# Editing a nanobody against a bacterial SnoaL-like protein

The target, a bacterial SnoaL-like domain-containing protein: MTDNNKAILEKANAAIAKGDLDGFLAFCSDDTEWTYVGDITLTGKEAVRRYLETTNSEPPNFTVTNLIAEGDFLTALGDIIMKDKDGQPVRYAYCDVWRLRDGKLAELKAFVIKTNADD

The starting nanobody, numbered sequentially along its chain: DVQLVESGGGLVQAGGSLRLSCAASGFTLDDYVTYWGRQAPGKGREWVSGIKRKSDKTYYASSVKGRFTISRDNAKNTLYLQMNNLKPEDTALYYCATLDGSYWYAGGRRPYWGQGTQVTVSS

A model of the two together, with the target as the first chain:
């Protein structure tokens, strides 16, 4: 296990918590590949940036409940609150599985599941 | 019923053009983030282009920027993808999709998308 990988994600999360997407992406490799499992894959830092800009979003309201590191992999578990199209808060549980390469966030597989009763 | 129906695919020579359509029923497209994705054989679905809800702002993956144009016609409740200067690597099944009010993570509710329309670009 490497605590350095946890620190990398913690610093990246600090940037995005204040809405600094470019600050987060600075910790990503240029060829970073993000898969929202069951949905779509974003290939490259620019695709990630443009996809996230397509969403009409505020900075994320999220928590990290666990960080689990082993080898090149880092799993973040937590909760995120987002707003639906009508402005109502919606709670999600998430599990982000990162793979690091050369100290950069190179791959994400994200599992994001709505936890509200209206499922 | 919520439905997305893609059309306009086909076989075209490299350098050619196609216009894809995505007709929506059962909901108003303008209320959602909408996008095109594509899936080549043996690969996952790749994001191509998106348009913000209630906005004319458009965004593109670098592989298609300058060649593809996304648009939305709210009167017809239809999303379009104009594809110019097509290349063999654009060959894929093209899907339209919507996202329900997402913020940072769009995927907590599975995006609704259609059955796809095949685009095949010959060299």

All structures here were modeled, so every effect on binding is a prediction rather than a measurement.

## Y105G

The first mutant, Y105G in CDR3, left predicted affinity about level with the starting design, which remained the template for further edits. Tyr105 had rested against the target's Tyr36, Ile80 and Val112 and hydrogen-bonded to its Asp96. Glycine kept none of this, so the contacts did not explain why the loss was tolerated.

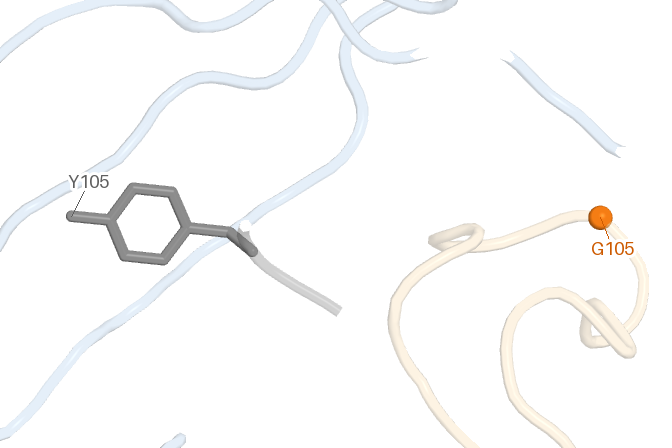
Y105G with the old binder overlaid on the new pose, old residue gray and new orange; target residues, blue in other close-ups, are too distant to appear. Throughout, dashed lines are the polar contacts of just the one model drawn; a bond that most other predictions lack is treated as absent in the text.

## P111G

P111G, also in CDR3, made little difference to computed binding. The nanobody's Pro111 and Trp113 had both touched the target's Asp39. Both contacts disappeared, suggesting that they were dispensable.

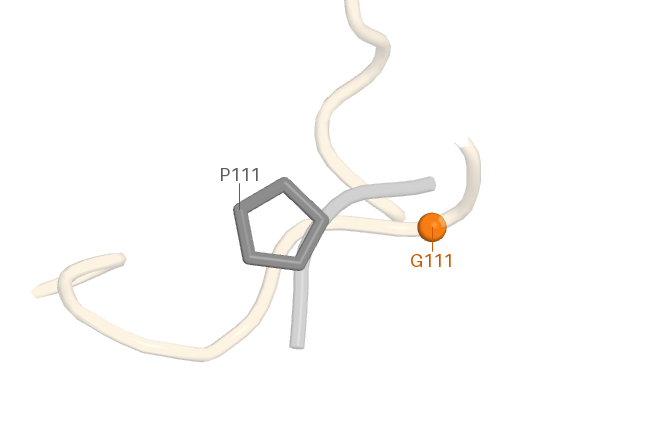
P111G with the old binder overlaid on the new pose and no target residue near enough to draw.

## G50D, Y59A and Y103F

Combining G50D and Y59A in CDR2 with Y103F in CDR3 was predicted to destabilize the complex severely. Tyr59 had lain along the target's helical Arg50, Glu53 and Thr54, Gly50 had grazed Thr54, and Tyr103 had met Thr55 and Met82. The mutant could not be placed reliably, leaving its contacts and the responsible edit unknown.

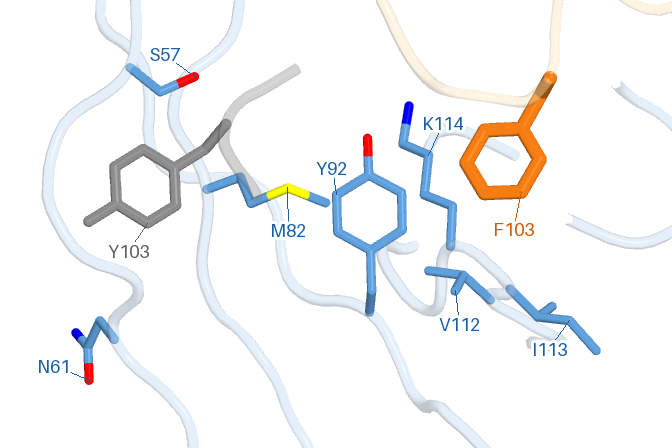
Y103F overlaid on the template's pose, near target residues including Ser57, Met82 and Tyr92.

## Y35M

With Y35M in CDR1, predicted affinity held steady. Tyr35 had hydrogen-bonded to the target's Asp39 and touched its Ile40, whereas methionine leaned on its Tyr51. In the nanobody framework, Arg45 gained a backbone partner in target Asp39, while Trp47 lost its bond to Thr41 and Trp113 left Asp39. These exchanges may have balanced out.

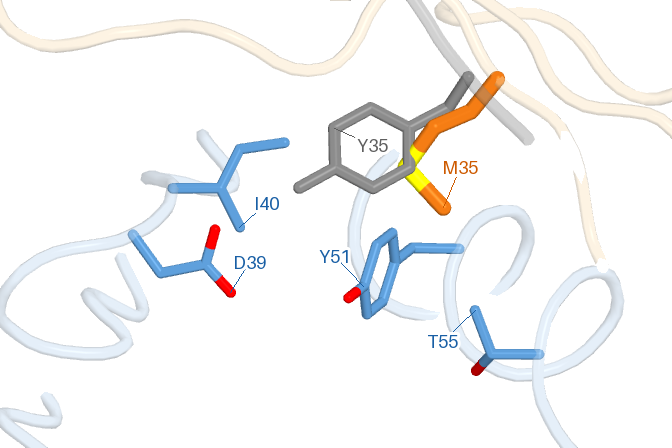
Y35M beside the target's Asp39, Ile40, Tyr51 and Thr55.

## Y32W, G101Q and Y103K

Computed binding went down with Y32W in CDR1 plus G101Q and Y103K in CDR3. Trp32 preserved contact with target Lys85, and Gln101 pressed against target Asp84, which glycine had only skimmed. Lys103 still touched the target's Met82, but its backbone hydrogen bond moved from Thr55 to Ser57. None of this clearly accounted for the decline.

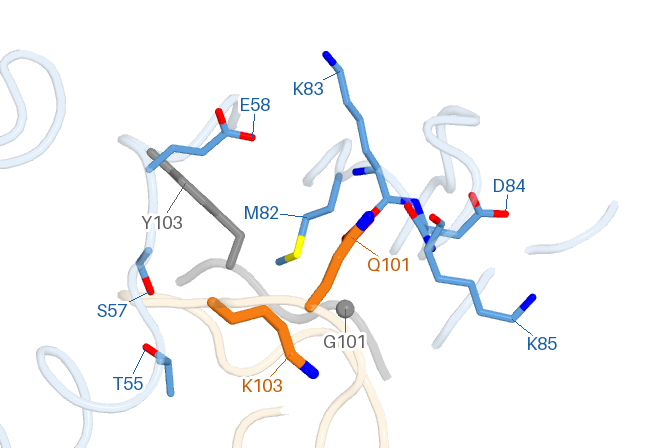
Y103K and G101Q near the target's Thr55, Ser57, Met82 and Asp84.

## R53P, Y103G and Y105G

A mutant carrying R53P in CDR2 with Y103G and Y105G was predicted to bind about as well as the template. Gly103 gave up target Met82 but made backbone hydrogen bonds with Thr55 and Asn56. Pro53 lost arginine's faint contact with target Asp84 and Lys85, and Gly105 again had no lasting partner.

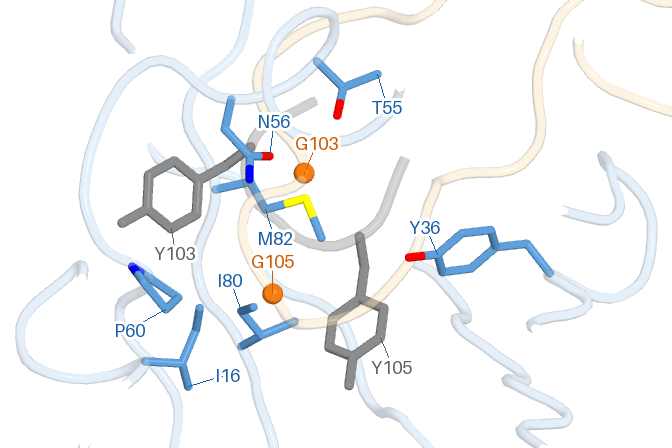
Y103G and Y105G among the target's Tyr36, Thr55, Asn56, Ile80 and Met82.

## Y103G

Y103G alone raised predicted affinity and became the template. Glycine shed the ring's contact with target Met82 and bonded, main chain to main chain, with Thr55 at the end of a target helix. Elsewhere, nanobody Arg53 bonded to the Lys85 backbone, while Tyr105 and Ala106 reached the target's Tyr94 and Thr55, respectively. Glycine's flexibility may have let CDR3 settle more closely, a benefit apparently offset by the previous mutant's other edits.

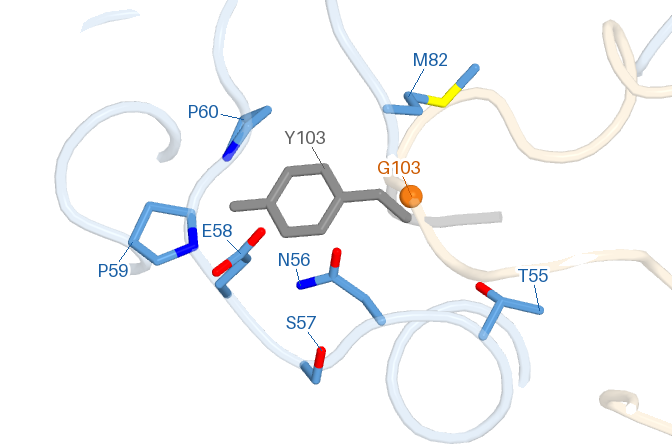
Y103G beside the target's Thr55 to Pro60 stretch and Met82.

## Y35V

On this template, Y35V lowered predicted affinity. Tyr35 had bonded to the target's Asp39 and touched its Ile40 and Tyr51, but valine held no steady contact. Nanobody Val33 also slipped off target Thr55. Since methionine had been tolerated earlier, valine was probably too short to span the gap.

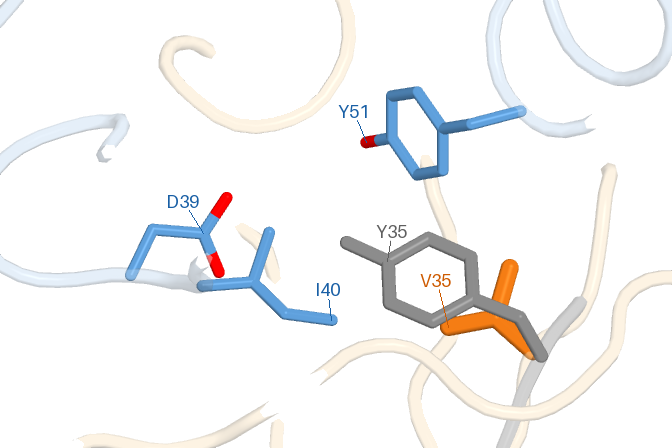
Y35V facing the target's Asp39, Ile40 and Tyr51.

## D100R, Y105M and R109Y

The CDR3 edits D100R, Y105M and R109Y were together predicted to destabilize the complex. Arg100 lost aspartate's hold on target Asp84 and Lys85. Met105 kept nonpolar contact with target Met82 and Val112 but lacked tyrosine's bond to Asp96, and Tyr109 merely brushed target Lys114, whereas arginine had rested on Tyr92. Any of these could have contributed.

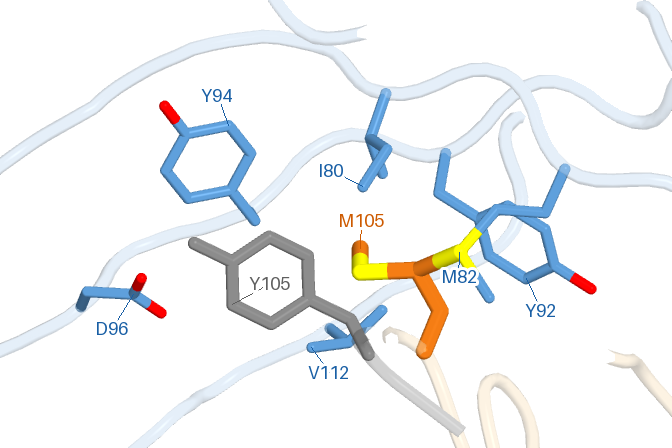
Y105M among the target's Ile80, Met82, Tyr92, Tyr94, Asp96 and Val112.

## S102D

S102D in CDR3 left computed binding essentially unchanged and was not kept. Aspartate retained serine's backbone bond with target Lys83 and added a hydrogen bond to Ser57. The cost of stripping water from a charged group may have canceled that gain.

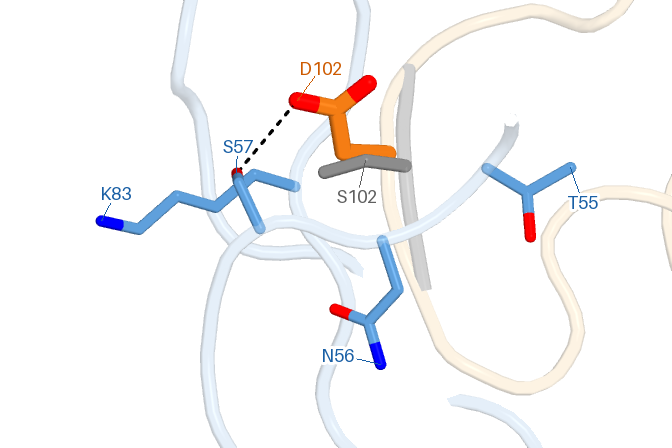
S102D near the target's Thr55, Asn56, Ser57 and Lys83.

## S102D, Y105G, G108L and P111S

Together, S102D, Y105G, G108L and P111S were predicted to stabilize the complex, and all entered the template. Asp102 again bonded to target Ser57. Leu108 turned a glancing contact with target Val112 into a main-chain hydrogen bond, and Ser111 bonded to target Asp39, which proline had only touched.

In exchange, Gly105 surrendered tyrosine's broad contacts, nanobody Tyr35 left Asp39 and Ile40, and Trp104 lost its bond to target Tyr36. S102D and Y105G had each been neutral alone, so the gain may have come from the other edits or the combination.

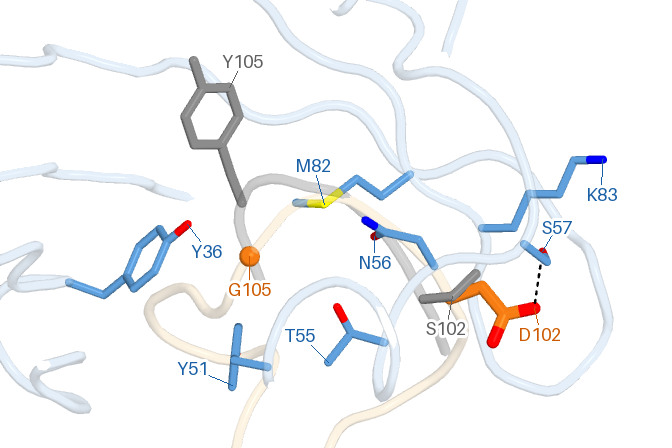
Y105G and S102D with the target's Tyr36, Tyr51, Ser57, Met82 and Lys83.

## Y35F, D102W and G105N

Y35F, D102W and G105N sent computed binding sharply down. Position 35 switched from target Tyr51 to Ile40, and Asn105, like glycine, made only marginal contact. Trp102 lay against target Asn56 without aspartate's bonds to Ser57 and Lys83, and nanobody Arg53 lost its bond to Lys85. A bulky ring may have suited this polar spot poorly, although that edit was not isolated.

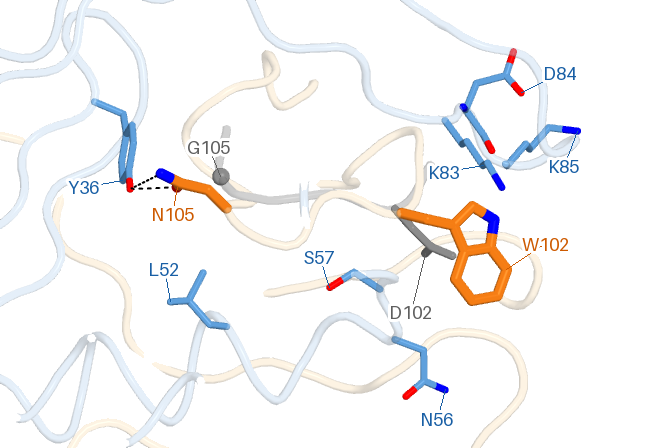
D102W and G105N near the target's Tyr36, Asn56, Ser57 and Lys83.

## Y32W, I51R, D100N and L108M

Spanning all three CDRs, Y32W, I51R, D100N and L108M gave a much lower predicted affinity. Contacts at nanobody positions 32 and 51 hardly changed. Asn100 kept the bond to target Lys85 but left Asp84, and Met108 traded the backbone bond with target Val112 for contact with Met82. Nanobody Arg53 also released Lys85. These modest shifts did not readily explain so large a drop.

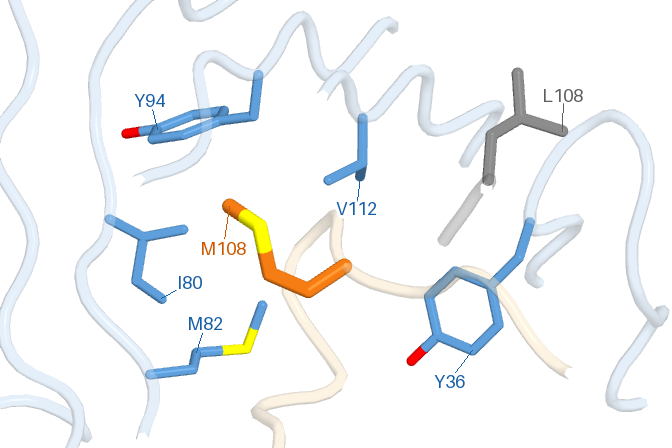
L108M with the old binder overlaid on the new pose, near the target's Ile80, Met82 and Val112.

## Y35L, L108G and R109P

With Y35L, L108G and R109P, computed binding went up, giving a new template. Leu35 preserved contact with target Tyr51. Restoring Gly108 cost the bond to target Val112, but Pro109 settled against the strand residues Tyr92 and Lys114, where arginine had only grazed the lysine. Removing a positive charge near lysine and stiffening the loop could both have helped, though proline was not tested alone.

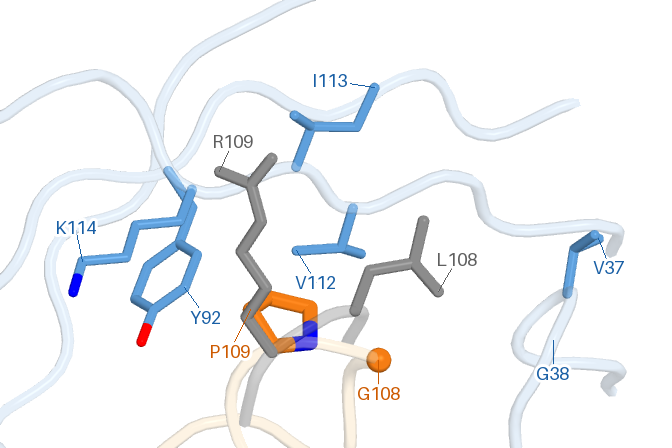
R109P and L108G beside the target's Tyr92, Val112 and Lys114.

## G101N, D102N, G105W and R110Y

The CDR3 mutant G101N, D102N, G105W and R110Y was predicted to bind worse. Position 101 stayed peripheral, Asn102 lost the bond to target Ser57, and Tyr110 abandoned arginine's contacts with target Met82 and Tyr92. Trp105 reached target Ile80 but forfeited glycine's backbone bond to Asn56. Nanobody Ala106 and Gly107 lost backbone bonds too, suggesting a wider disturbance of the loop.

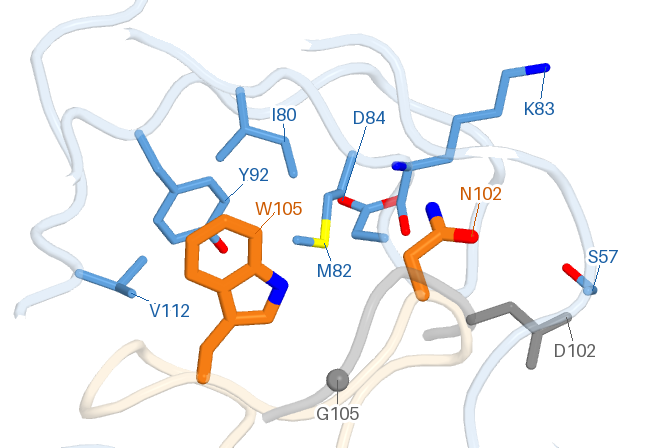
G105W and D102N with the old binder overlaid on the new pose, near the target's Ser57, Ile80 and Met82.

## D31M

D31M in CDR1 had little effect on predicted affinity and was not carried forward. Both side chains only skimmed target Lys85, consistent with a position at the rim of the interface.

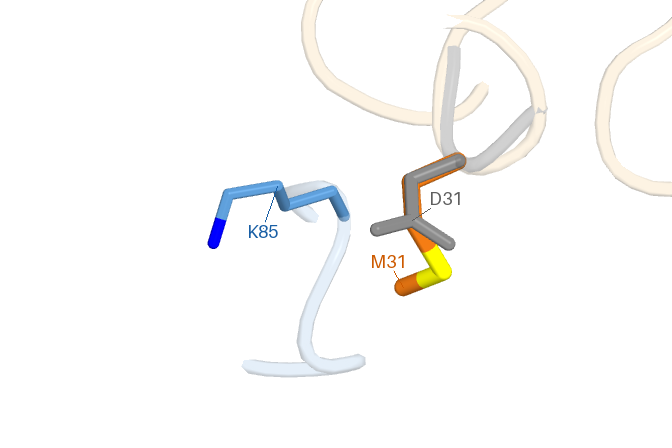
D31M beside the target's Lys85.

## G50D, G107N and S111I

G50D, G107N and S111I were predicted to destabilize the complex greatly. Asp50 formed a salt bridge with the target's Arg50, but Asn107 and Ile111 both lost hydrogen bonds to its Asp39. The pose shifted, with nanobody Val33 leaving target Thr55, and Leu35 and Trp47 leaving target Tyr51. The new charge pair apparently could not make up for that disruption.

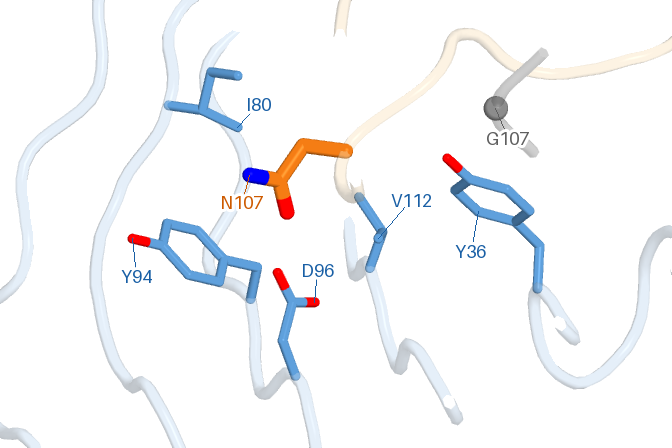
G107N with the old binder overlaid on the new pose, near the target's Tyr36, Asp96 and Val112.

## D100S, G105E and G108H

After D100S, G105E and G108H, predicted affinity was far lower. Ser100 lost aspartate's grip on target Asp84 and Lys85, and His108, like glycine, made only light contact. Glu105 gave up the backbone bond to target Asn56 and placed a negative charge near its Asp96, probably causing repulsion. Nanobody Ala106 and Gly107 again lost their backbone bonds.

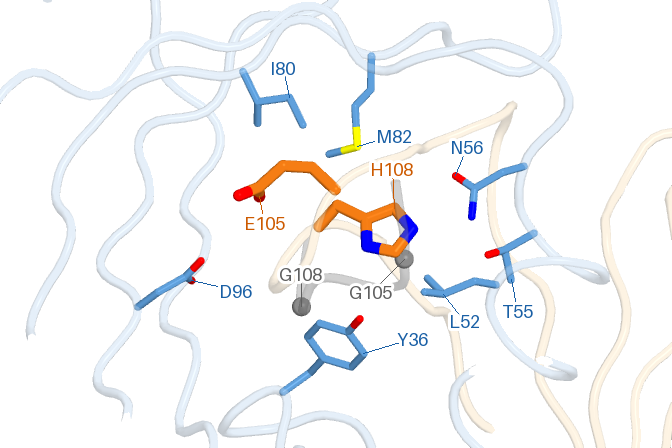
G105E and G108H with the old binder overlaid on the new pose, near the target's Tyr36, Asn56 and Asp96.

## The final design: Y35L, S102D, Y103G, Y105G, R109P and P111S

The best design overall was the template produced by Y35L, L108G and R109P. It was predicted to bind far better than the starting nanobody, and its interface was modeled with confidence.

Its sequence: DVQLVESGGGLVQAGGSLRLSCAASGFTLDDYVTLWGRQAPGKGREWVSGIKRKSDKTYYASSVKGRFTISRDNAKNTLYLQMNNLKPEDTALYYCATLDGDGWGAGGPRSYWGQGTQVTVSS

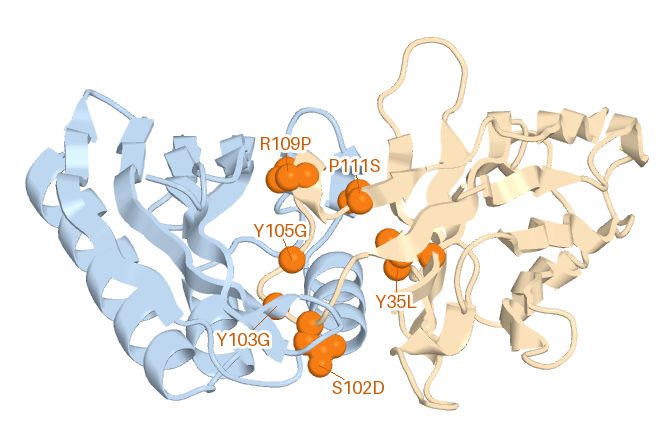
The final complex, with the target pale blue, the nanobody pale orange and side chains that differ from the start as orange spheres.

## What this target wants from a binder

Along the target helix spanning Arg50 to Thr55, the predictions favored nonpolar and aromatic cover, supplied by the nanobody's Val33, Leu35, Trp47, Tyr59 and Leu99. Position 35 seemed to need reach, which tyrosine, methionine and leucine offered and valine lacked. Nanobody Trp104 nestled among target Ile16, Leu52, Pro60 and Ile80, while framework Arg45 and Trp47 bonded to the Thr41 backbone, though none of these was edited.

In CDR3, the predictions favored small residues that let the backbone form hydrogen bonds: glycine at 103 most clearly, with Gly105, Ala106 and Gly107 doing similar work in the final model. Around them, the preferred pairings were nanobody Asp100 with target Asp84 and Lys85, Asp102 with Ser57, Ser111 with Asp39, and Pro109 and Arg110 against Tyr92.

The models disfavored replacing Asp100, putting aspartate at 50 or tryptophan at 102, adding bulk at 105 or 107 once the loop was glycine-rich, and bringing an acid near target Asp96. Those warnings came from combined edits, so each remained tentative.